Substitutions in a minibinder against dephospho-CoA kinase

The starting design is a 66-residue minibinder that lays a loop and its first helix across the surface of dephospho-CoA kinase from Candidatus Berkelbacteria. Nothing here is measured in a lab: structures and effects alike are computed.

Target sequence: MILGISGTFGGGKDTIAEYLIEKDFQHISCSDILREEARRRGLTVERENLRILGNEFLKKIGPGALAKKAVKEKTKKNLALSSVRQPGEVDYLHTIEDFKLIFVDAPIELRFERMKKRSENDPEKIEEQQMSLEDLKHREDLEMSGKSSQVLSYCKENADYLIDNSKTKEDLYKTIDKIITENK

Starting design: QRNAPNFTAGEFGLTEEEWAKVLRKRDARVASARHVDRTGETLTFAEYEKRVPDATQEELDALIAQ

A model of the two together, with the target as the first chain:
Amino acid sequence: MILGISGTFGGGKDTIAEYLIEKDFQHISCSDILREEARRRGLTVERENLRILGNEFLKKIGPGALAKKAVKEKTKKNLALSSVRQPGEVDYLHTIEDFKLIFVDAPIELRFERMKKRSENDPEKIEEQQMSLEDLKHREDLEMSGKSSQVLSYCKENADYLIDNSKTKEDLYKTIDKIITENK
Amino acid sequence: QRNAPNFTAGEFGLTEEEWAKVLRKRDARVASARHVDRTGETLTFAEYEKRVPDATQEELDALIAQ
């Protein structure tokens, strides 16, 4: 089976991906496809290079280019596909019979609290340590007000499973286990 | 629907008939998501998918509007 992972910032996408890896899913991130291609071309993995490559793939391969490449790299029976964001990726993946899209969310205040706790004393997450609830709201509003925010709402409305991650990690795992069982 | 992308069957290597089936399943997912948002009641995608295969466009639009 192929499980796509989408959701809000701090909603639990990484927790789902990590759990699926423990369940012997192959994990591929759409954004890592771009990074690997940049490396193959001898380019630095910086934002502008990735943007140029992403536009090249869209022009040459068409909508869902990154998802198409990721599916071709599937080697295990089960694939967890993260960083599903673009409408073309969602629509392409839904042409695959055994594909299901998961959208995970939680209340923004809870997502903020979880982000602050997770980033506490982590030197790689200083920006998250300094982010206020209003900064998180502003970021999410920007994602909702432009083409990017239409992408997030598109993923939510086109998901096969809408998951509320407002409870425990164990509750999330039970929900994921049910999804795996339903799609065997 | 105005914000939905206008991809073509050819862009995914499908016939128009195959693509139309994909789009009908997409409408079932949208109907399910909007129902959850409106009521807090959960309908599975499978319940809306059962209504979609033989529905007219008017029937699909009515499910989405609920």
């Amino acid at each position: 089976m192929i499980l796509g992972i989408s959701g809000t910032f701090g909603g639990g996408k990484d927790t789902i991906a990590e759990y699926l890896i423990e369940k012997d899913f192959q994990h591929i991130s759409c954004s890592d496809i771009l990074r690997e291609e940049a490396r193959r071309r001898g380019l630095t993995v910086e934002r502008e290079n990735l943007r140029i490559l992403g536009n090249e793939f869209l022009k040459k391969i068409g909508p869902g280019a990154l998802a198409k490449k990721a599916v071709k790299e599937k080697t295990k029976k089960n694939l967890a596909l993260s960083s599903v964001r673009q409408p073309g990726e969602v629509d392409y993946l839904h042409t695959i019979e055994d594909f299901k899209l998961i959208f995970v969310d939680a209340p923004i205040e809870l997502r903020f609290e979880r982000m602050k706790k997770r980033s506490e004393n982590d030197p790689e997450k200083i920006e998250e340590q300094q982010m206020s609830l209003e900064d998180l709201k502003h970021r999410e509003d920007l994602e909702m007000s432009g083409k990017s925010s239409q992408v997030l709402s598109y993923c939510k409305e086109n998901a096969d499973y809408l998951i509320d991650n407002s409870k425990t990690k164990e509750d999330l795992y039970k929900t994921i286990d049910k999804i795996i069982t339903e799609n065997k | 629907q105005r914000n939905a992308p206008n991809f073509t069957a050819g862009e995914f290597g499908l016939t128009e008939e195959e693509w139309a089936k994909v789009l009908r399943k997409r409408d079932a997912r949208v109907a399910s998501a909007r129902h959850v948002d409106r009521t807090g009641e959960t309908l599975t995608f499978a319940e809306y998918e059962k209504r979609v295969p033989d529905a007219t466009q008017e029937e699909l639009d009515a499910l989405i509007a609920q």

In the binder's N-terminal loop, Pro5, Phe7, Glu11 and Phe12 cover a patch formed by the target's Pro63, Pro87, Gly88, Asp91, Tyr92 and Tyr154. The binder's Leu14 and Val22 rest on target Thr95, and its Trp19 on target Asp91. Further along helix 1 the contacts turn polar, with binder Arg26, Arg29, Arg34 and Asp37 forming salt bridges to target Asp91, Asp160, Glu157 and Lys156, respectively. Each mutant is made from the running best and compared with it, beginning with this design.

Mutant 1. F7L is a poorer predicted binder than the starting design. In the binder's loop, Phe7 lies against the target's Pro63, Pro87, Gly88 and Asp91, whereas the leucine version cannot be placed on the target with confidence. A flat ring suits a surface of proline and glycine, and the smaller, branched leucine probably covers it less well.

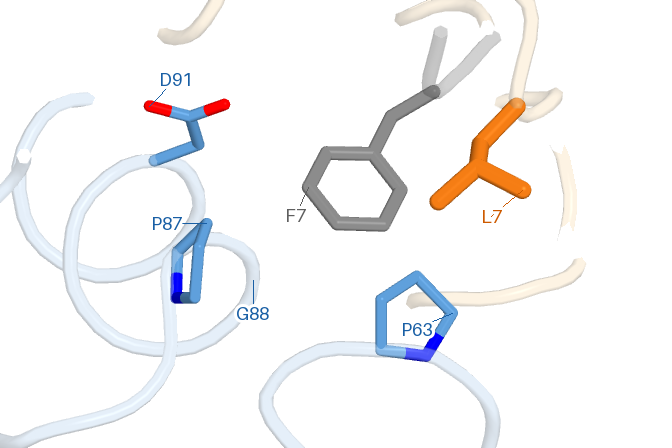
F7L overlaid on the earlier pose near target Pro63, Pro87, Gly88 and Asp91, with the old side chain gray, the new one orange and target residues blue. Here and below, any dashes link polar atoms that lie close in one sampled model; the text counts only contacts that most of the models share.

Mutant 2. With R34I, the modelled interface deteriorates. Arg34, on the binder's helix 1, pairs with target Glu157, and the mutant has no dependable pose. Isoleucine is short and uncharged, so the loss of that salt bridge is the likely cause.

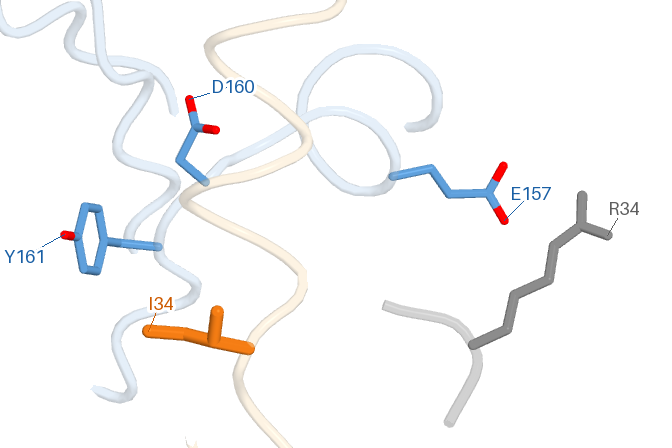
R34I overlaid on the earlier pose, with target Glu157, Asp160 and Tyr161.

Mutant 3. R34Y is disfavored by the calculation. Tyrosine has more reach than isoleucine and a hydroxyl that could donate a hydrogen bond to target Glu157, yet its placement is also uncertain. A neutral donor appears to be a poor stand-in for arginine's charge.

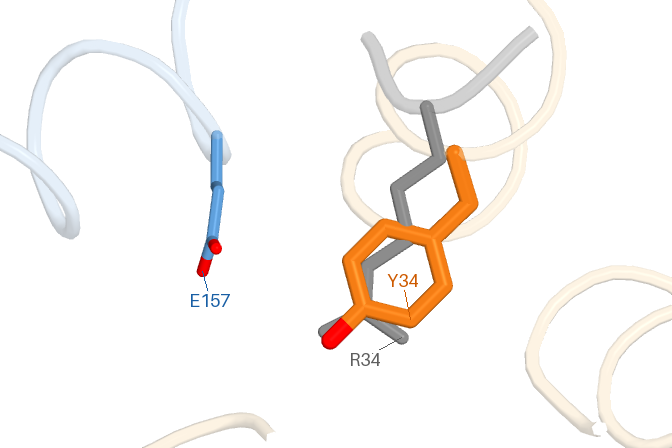
R34Y beside target Glu157.

Mutant 4. The predicted effect of R26K is negative. From helix 1, binder Arg26 forms a salt bridge with target Asp91, hydrogen-bonds to Tyr154 and leans on Asn158. Lysine keeps the charge, but no reliable complex emerges. Arginine's broad guanidinium group can serve several partners at once, which lysine's compact amine presumably fails to do here.

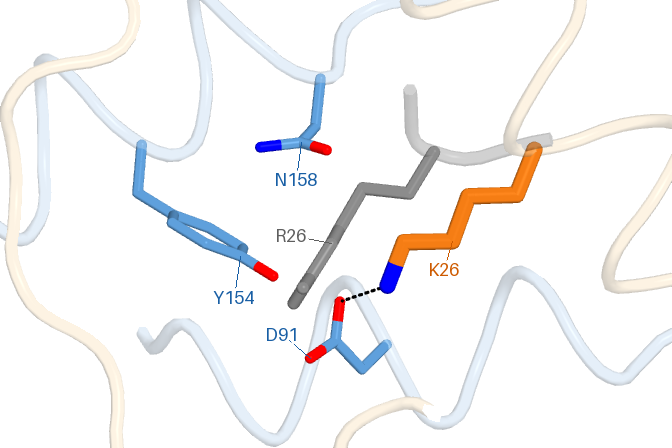
R26K among target Asp91, Tyr154 and Asn158.

Mutant 5. R34F makes a poorer predicted binder, again without a trustworthy pose. Phenylalanine cannot replace the salt bridge to target Glu157. Aliphatic, polar aromatic and nonpolar aromatic side chains have now all fallen short at this position, which suggests that the positive charge they lack is what matters.

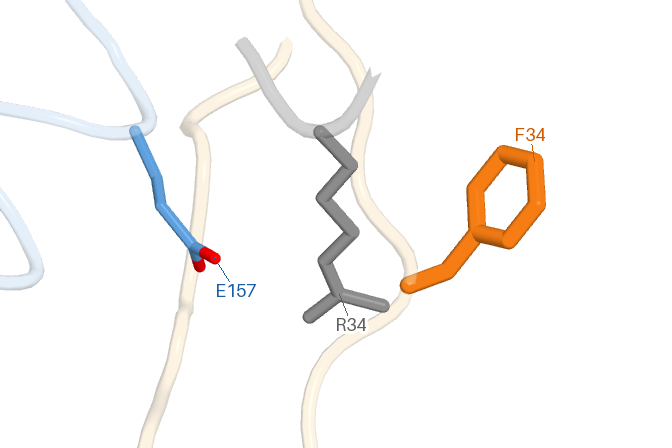
R34F overlaid on the earlier pose, next to target Glu157.

Mutant 6. The calculation disfavors V30N. Val30, in the binder's helix 1, makes a backbone-to-backbone hydrogen bond with target Glu157, and with asparagine the docking is unresolved. That bond needs no particular side chain, so the contacts do not explain the result. The starting design remains the running best.

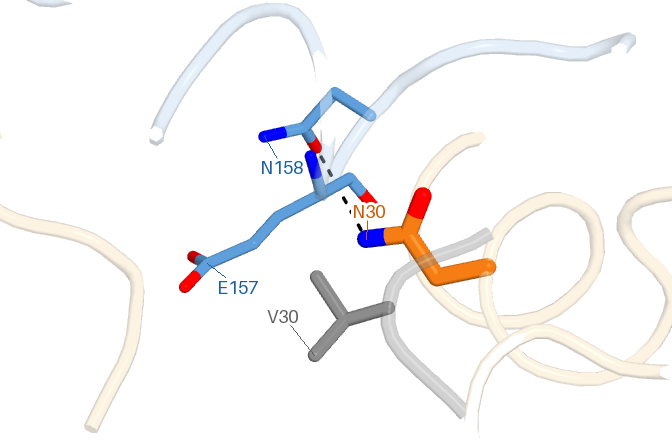
V30N near target Glu157 and Asn158.

Mutant 7. With V22F, the modelled interface improves. Val22, on the binder's helix 1, touches only target Thr95, while phenylalanine extends across Asp91, His94 and Thr95 on the same target helix. Binder Leu14 loses its contact with Thr95, but the ring's wider coverage seems to outweigh that. V22F is carried forward as the running best.

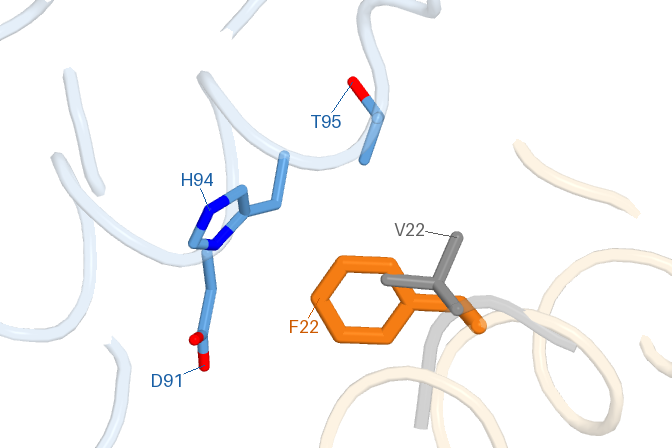
V22F against target Asp91, His94 and Thr95.

Mutant 8. E11D is favored by the calculation. This binder loop residue sits against target Pro63 both as glutamate and as the shorter aspartate, and its charge is unchanged. The new contact is elsewhere: Phe45, in the binder's helix 2, gains a backbone-to-backbone hydrogen bond with target Asp160. A small shift in seating could be responsible, though the local contacts offer no explanation. The running best becomes E11D+V22F.

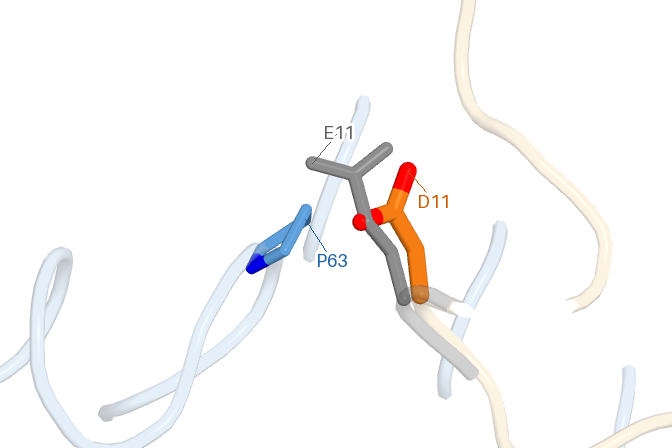
E11D beside target Pro63.

Mutant 9. R29P has a strongly negative predicted effect. Binder Arg29 lies along target His94 and Asn158 and forms a salt bridge with Asp160, and the proline mutant has no credible pose. Proline removes both the long side chain and its charge. Lacking a backbone NH, it may also distort helix 1, and this mutant cannot separate those causes.

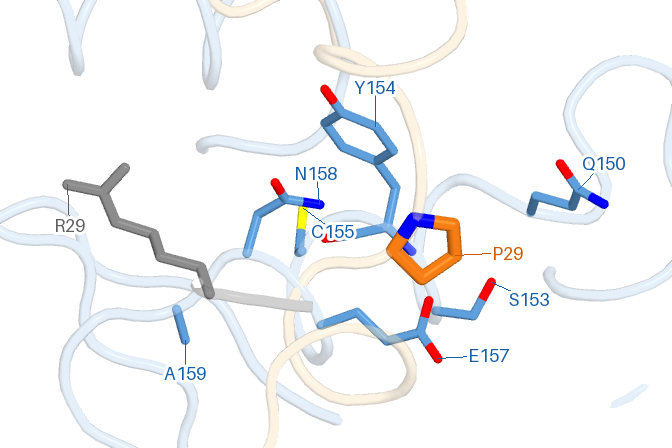
R29P overlaid on the earlier pose, with target residues including Tyr154, Glu157, Asn158 and Ala159.

Mutant 10. The modelled interface deteriorates sharply with L14V. In the running best, Leu14 in the binder's loop only grazes target Thr95. Valine makes a real contact there, and binder Asp11 gains a backbone hydrogen bond to target Lys68, but binder Phe22 comes off Thr95. That exchange hardly accounts for so large a drop. Leucine may help hold the loop against helix 1, a job that target contacts would not reveal.

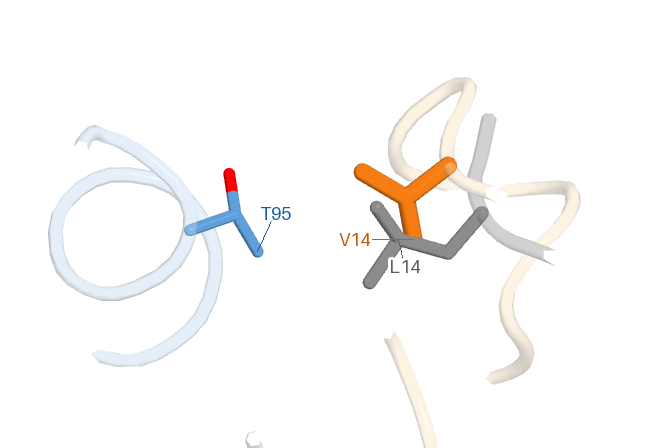
L14V next to target Thr95.

Mutant 11. S32F is a much better predicted binder. Ser32, on helix 1, has no consistent contact with the target, whereas phenylalanine reaches Leu162 on a target strand. Covering a leucine with an aromatic ring buries nonpolar surface on both partners, and this likely adds a hydrophobic anchor beside the charged part of the interface. The running best is now E11D+V22F+S32F.

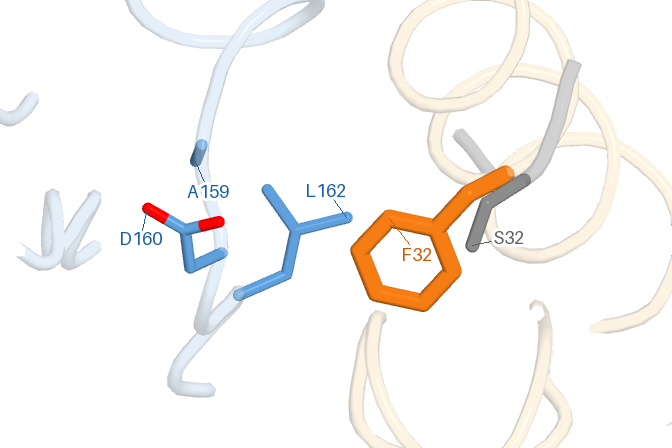
S32F with target Ala159, Asp160 and Leu162.

Mutant 12. V30N, this time on the updated running best, is disfavored by the calculation. Here there is a pose to inspect. Binder Val30 rests on target Glu157 as well as making the backbone hydrogen bond. Asparagine keeps that bond and trades the packing for another hydrogen bond to Glu157, while binder Arg34 loses both its packing and its salt bridge with the same residue. Asparagine may be competing with Arg34 for the glutamate, which would fit the Arg34 mutants and could also explain mutant 6.

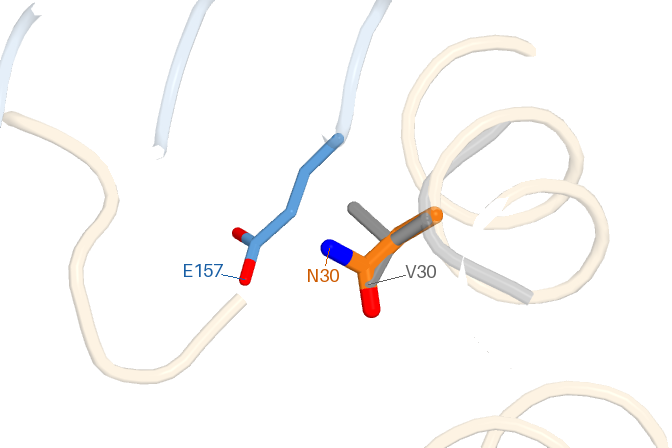
V30N beside target Glu157.

Mutant 13. A33S leaves the modelled interface essentially unchanged. Like alanine, serine at this helix 1 position fits against target Glu157, and it adds a hydrogen bond to the backbone of target Lys156. Binder Arg34 stops packing on Glu157 but keeps its salt bridge. Gain and loss may simply cancel, and Ala33 stays.

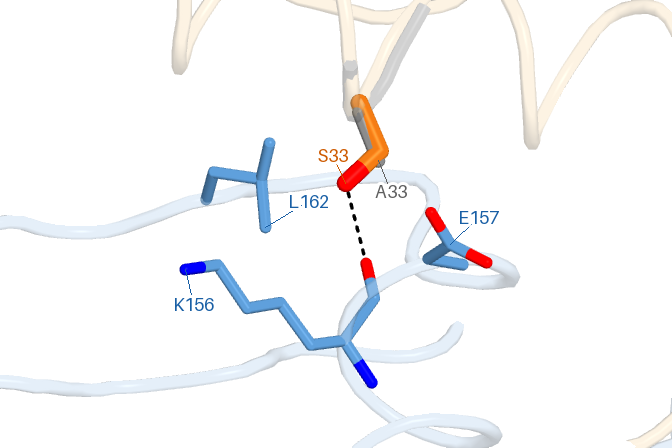
A33S with target Lys156, Glu157 and Leu162.

Mutant 14. The predicted effect of F12M is about neutral. Methionine in the binder's loop touches the same target residues as phenylalanine: Pro63, Asp91, Tyr92 and Thr95. Nearby, binder Phe7 loses target Pro87 and binder Asp11 loses target Pro63, at no evident cost. A large, flexible hydrophobic side chain apparently fills this spot about as well as a ring. The running best keeps Phe12.

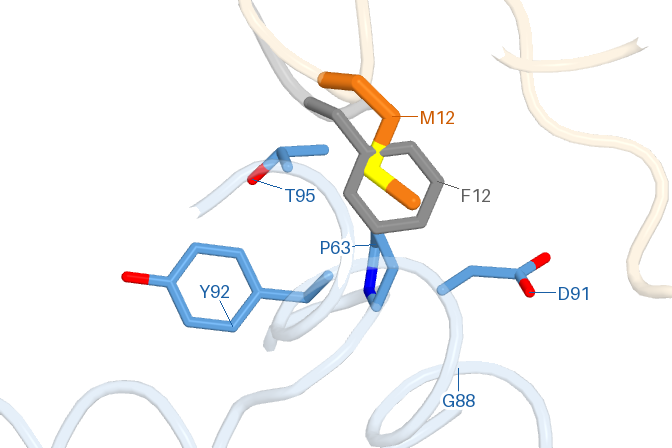
F12M among target Pro63, Gly88, Asp91, Tyr92 and Thr95.

Mutant 15. R29D is a far poorer predicted binder. Where binder Arg29 pairs with target Asp160 and lies on His94 and Asn158, the aspartate version finds no convincing pose. It would put a short, negative side chain near Asp160 and Glu157, so repulsion is plausible. Taken with R29P, the result points to the loss of arginine's reach and charge as the shared problem.

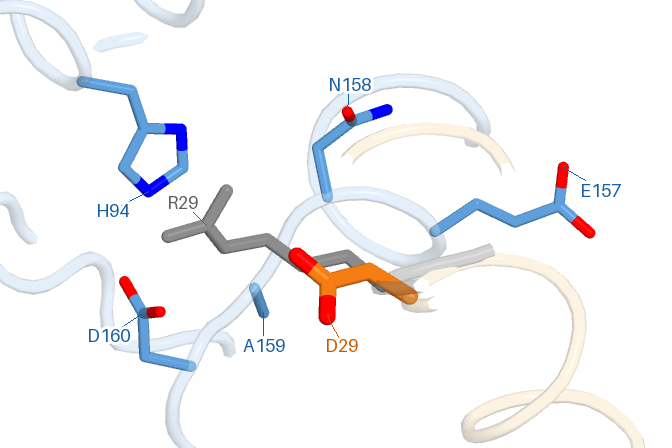
R29D overlaid on the earlier pose, with target His94, Glu157, Asn158, Ala159 and Asp160.

The best design overall is E11D+V22F+S32F, a much better predicted binder than the start, with a confidently modelled interface.

Final design: QRNAPNFTAGDFGLTEEEWAKFLRKRDARVAFARHVDRTGETLTFAEYEKRVPDATQEELDALIAQ

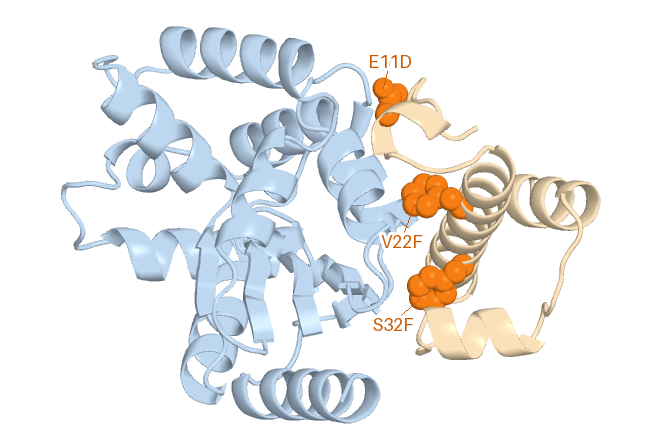
The whole final complex, with the target pale blue, the binder pale orange and the side chains that differ from the start as orange spheres.

For this target, the predictions favor a charged stretch of helix with hydrophobic anchors around it. Arginine is preferred at binder positions 26, 29 and 34, facing target Asp91, Asp160 and Glu157. Phenylalanine is preferred at position 7 over the target's proline and glycine patch, at 22 over Asp91, His94 and Thr95, and at 32 on Leu162. In the final model, binder Val36 also touches Leu162, Thr44 and Phe45 meet target Tyr161 and Asp160, and Asp37 pairs with target Lys156, though none of these positions is tested.

Elsewhere in the binder, position 12 accepts phenylalanine or methionine, position 33 accepts alanine or serine, and position 11 does better in the calculation with aspartate than with glutamate. The predictions argue against replacing the interface arginines, even with lysine at 26 and especially with proline or aspartate at 29. They also disfavor leucine at 7, asparagine at 30, and shortening Leu14 to valine, however little that leucine touches the target.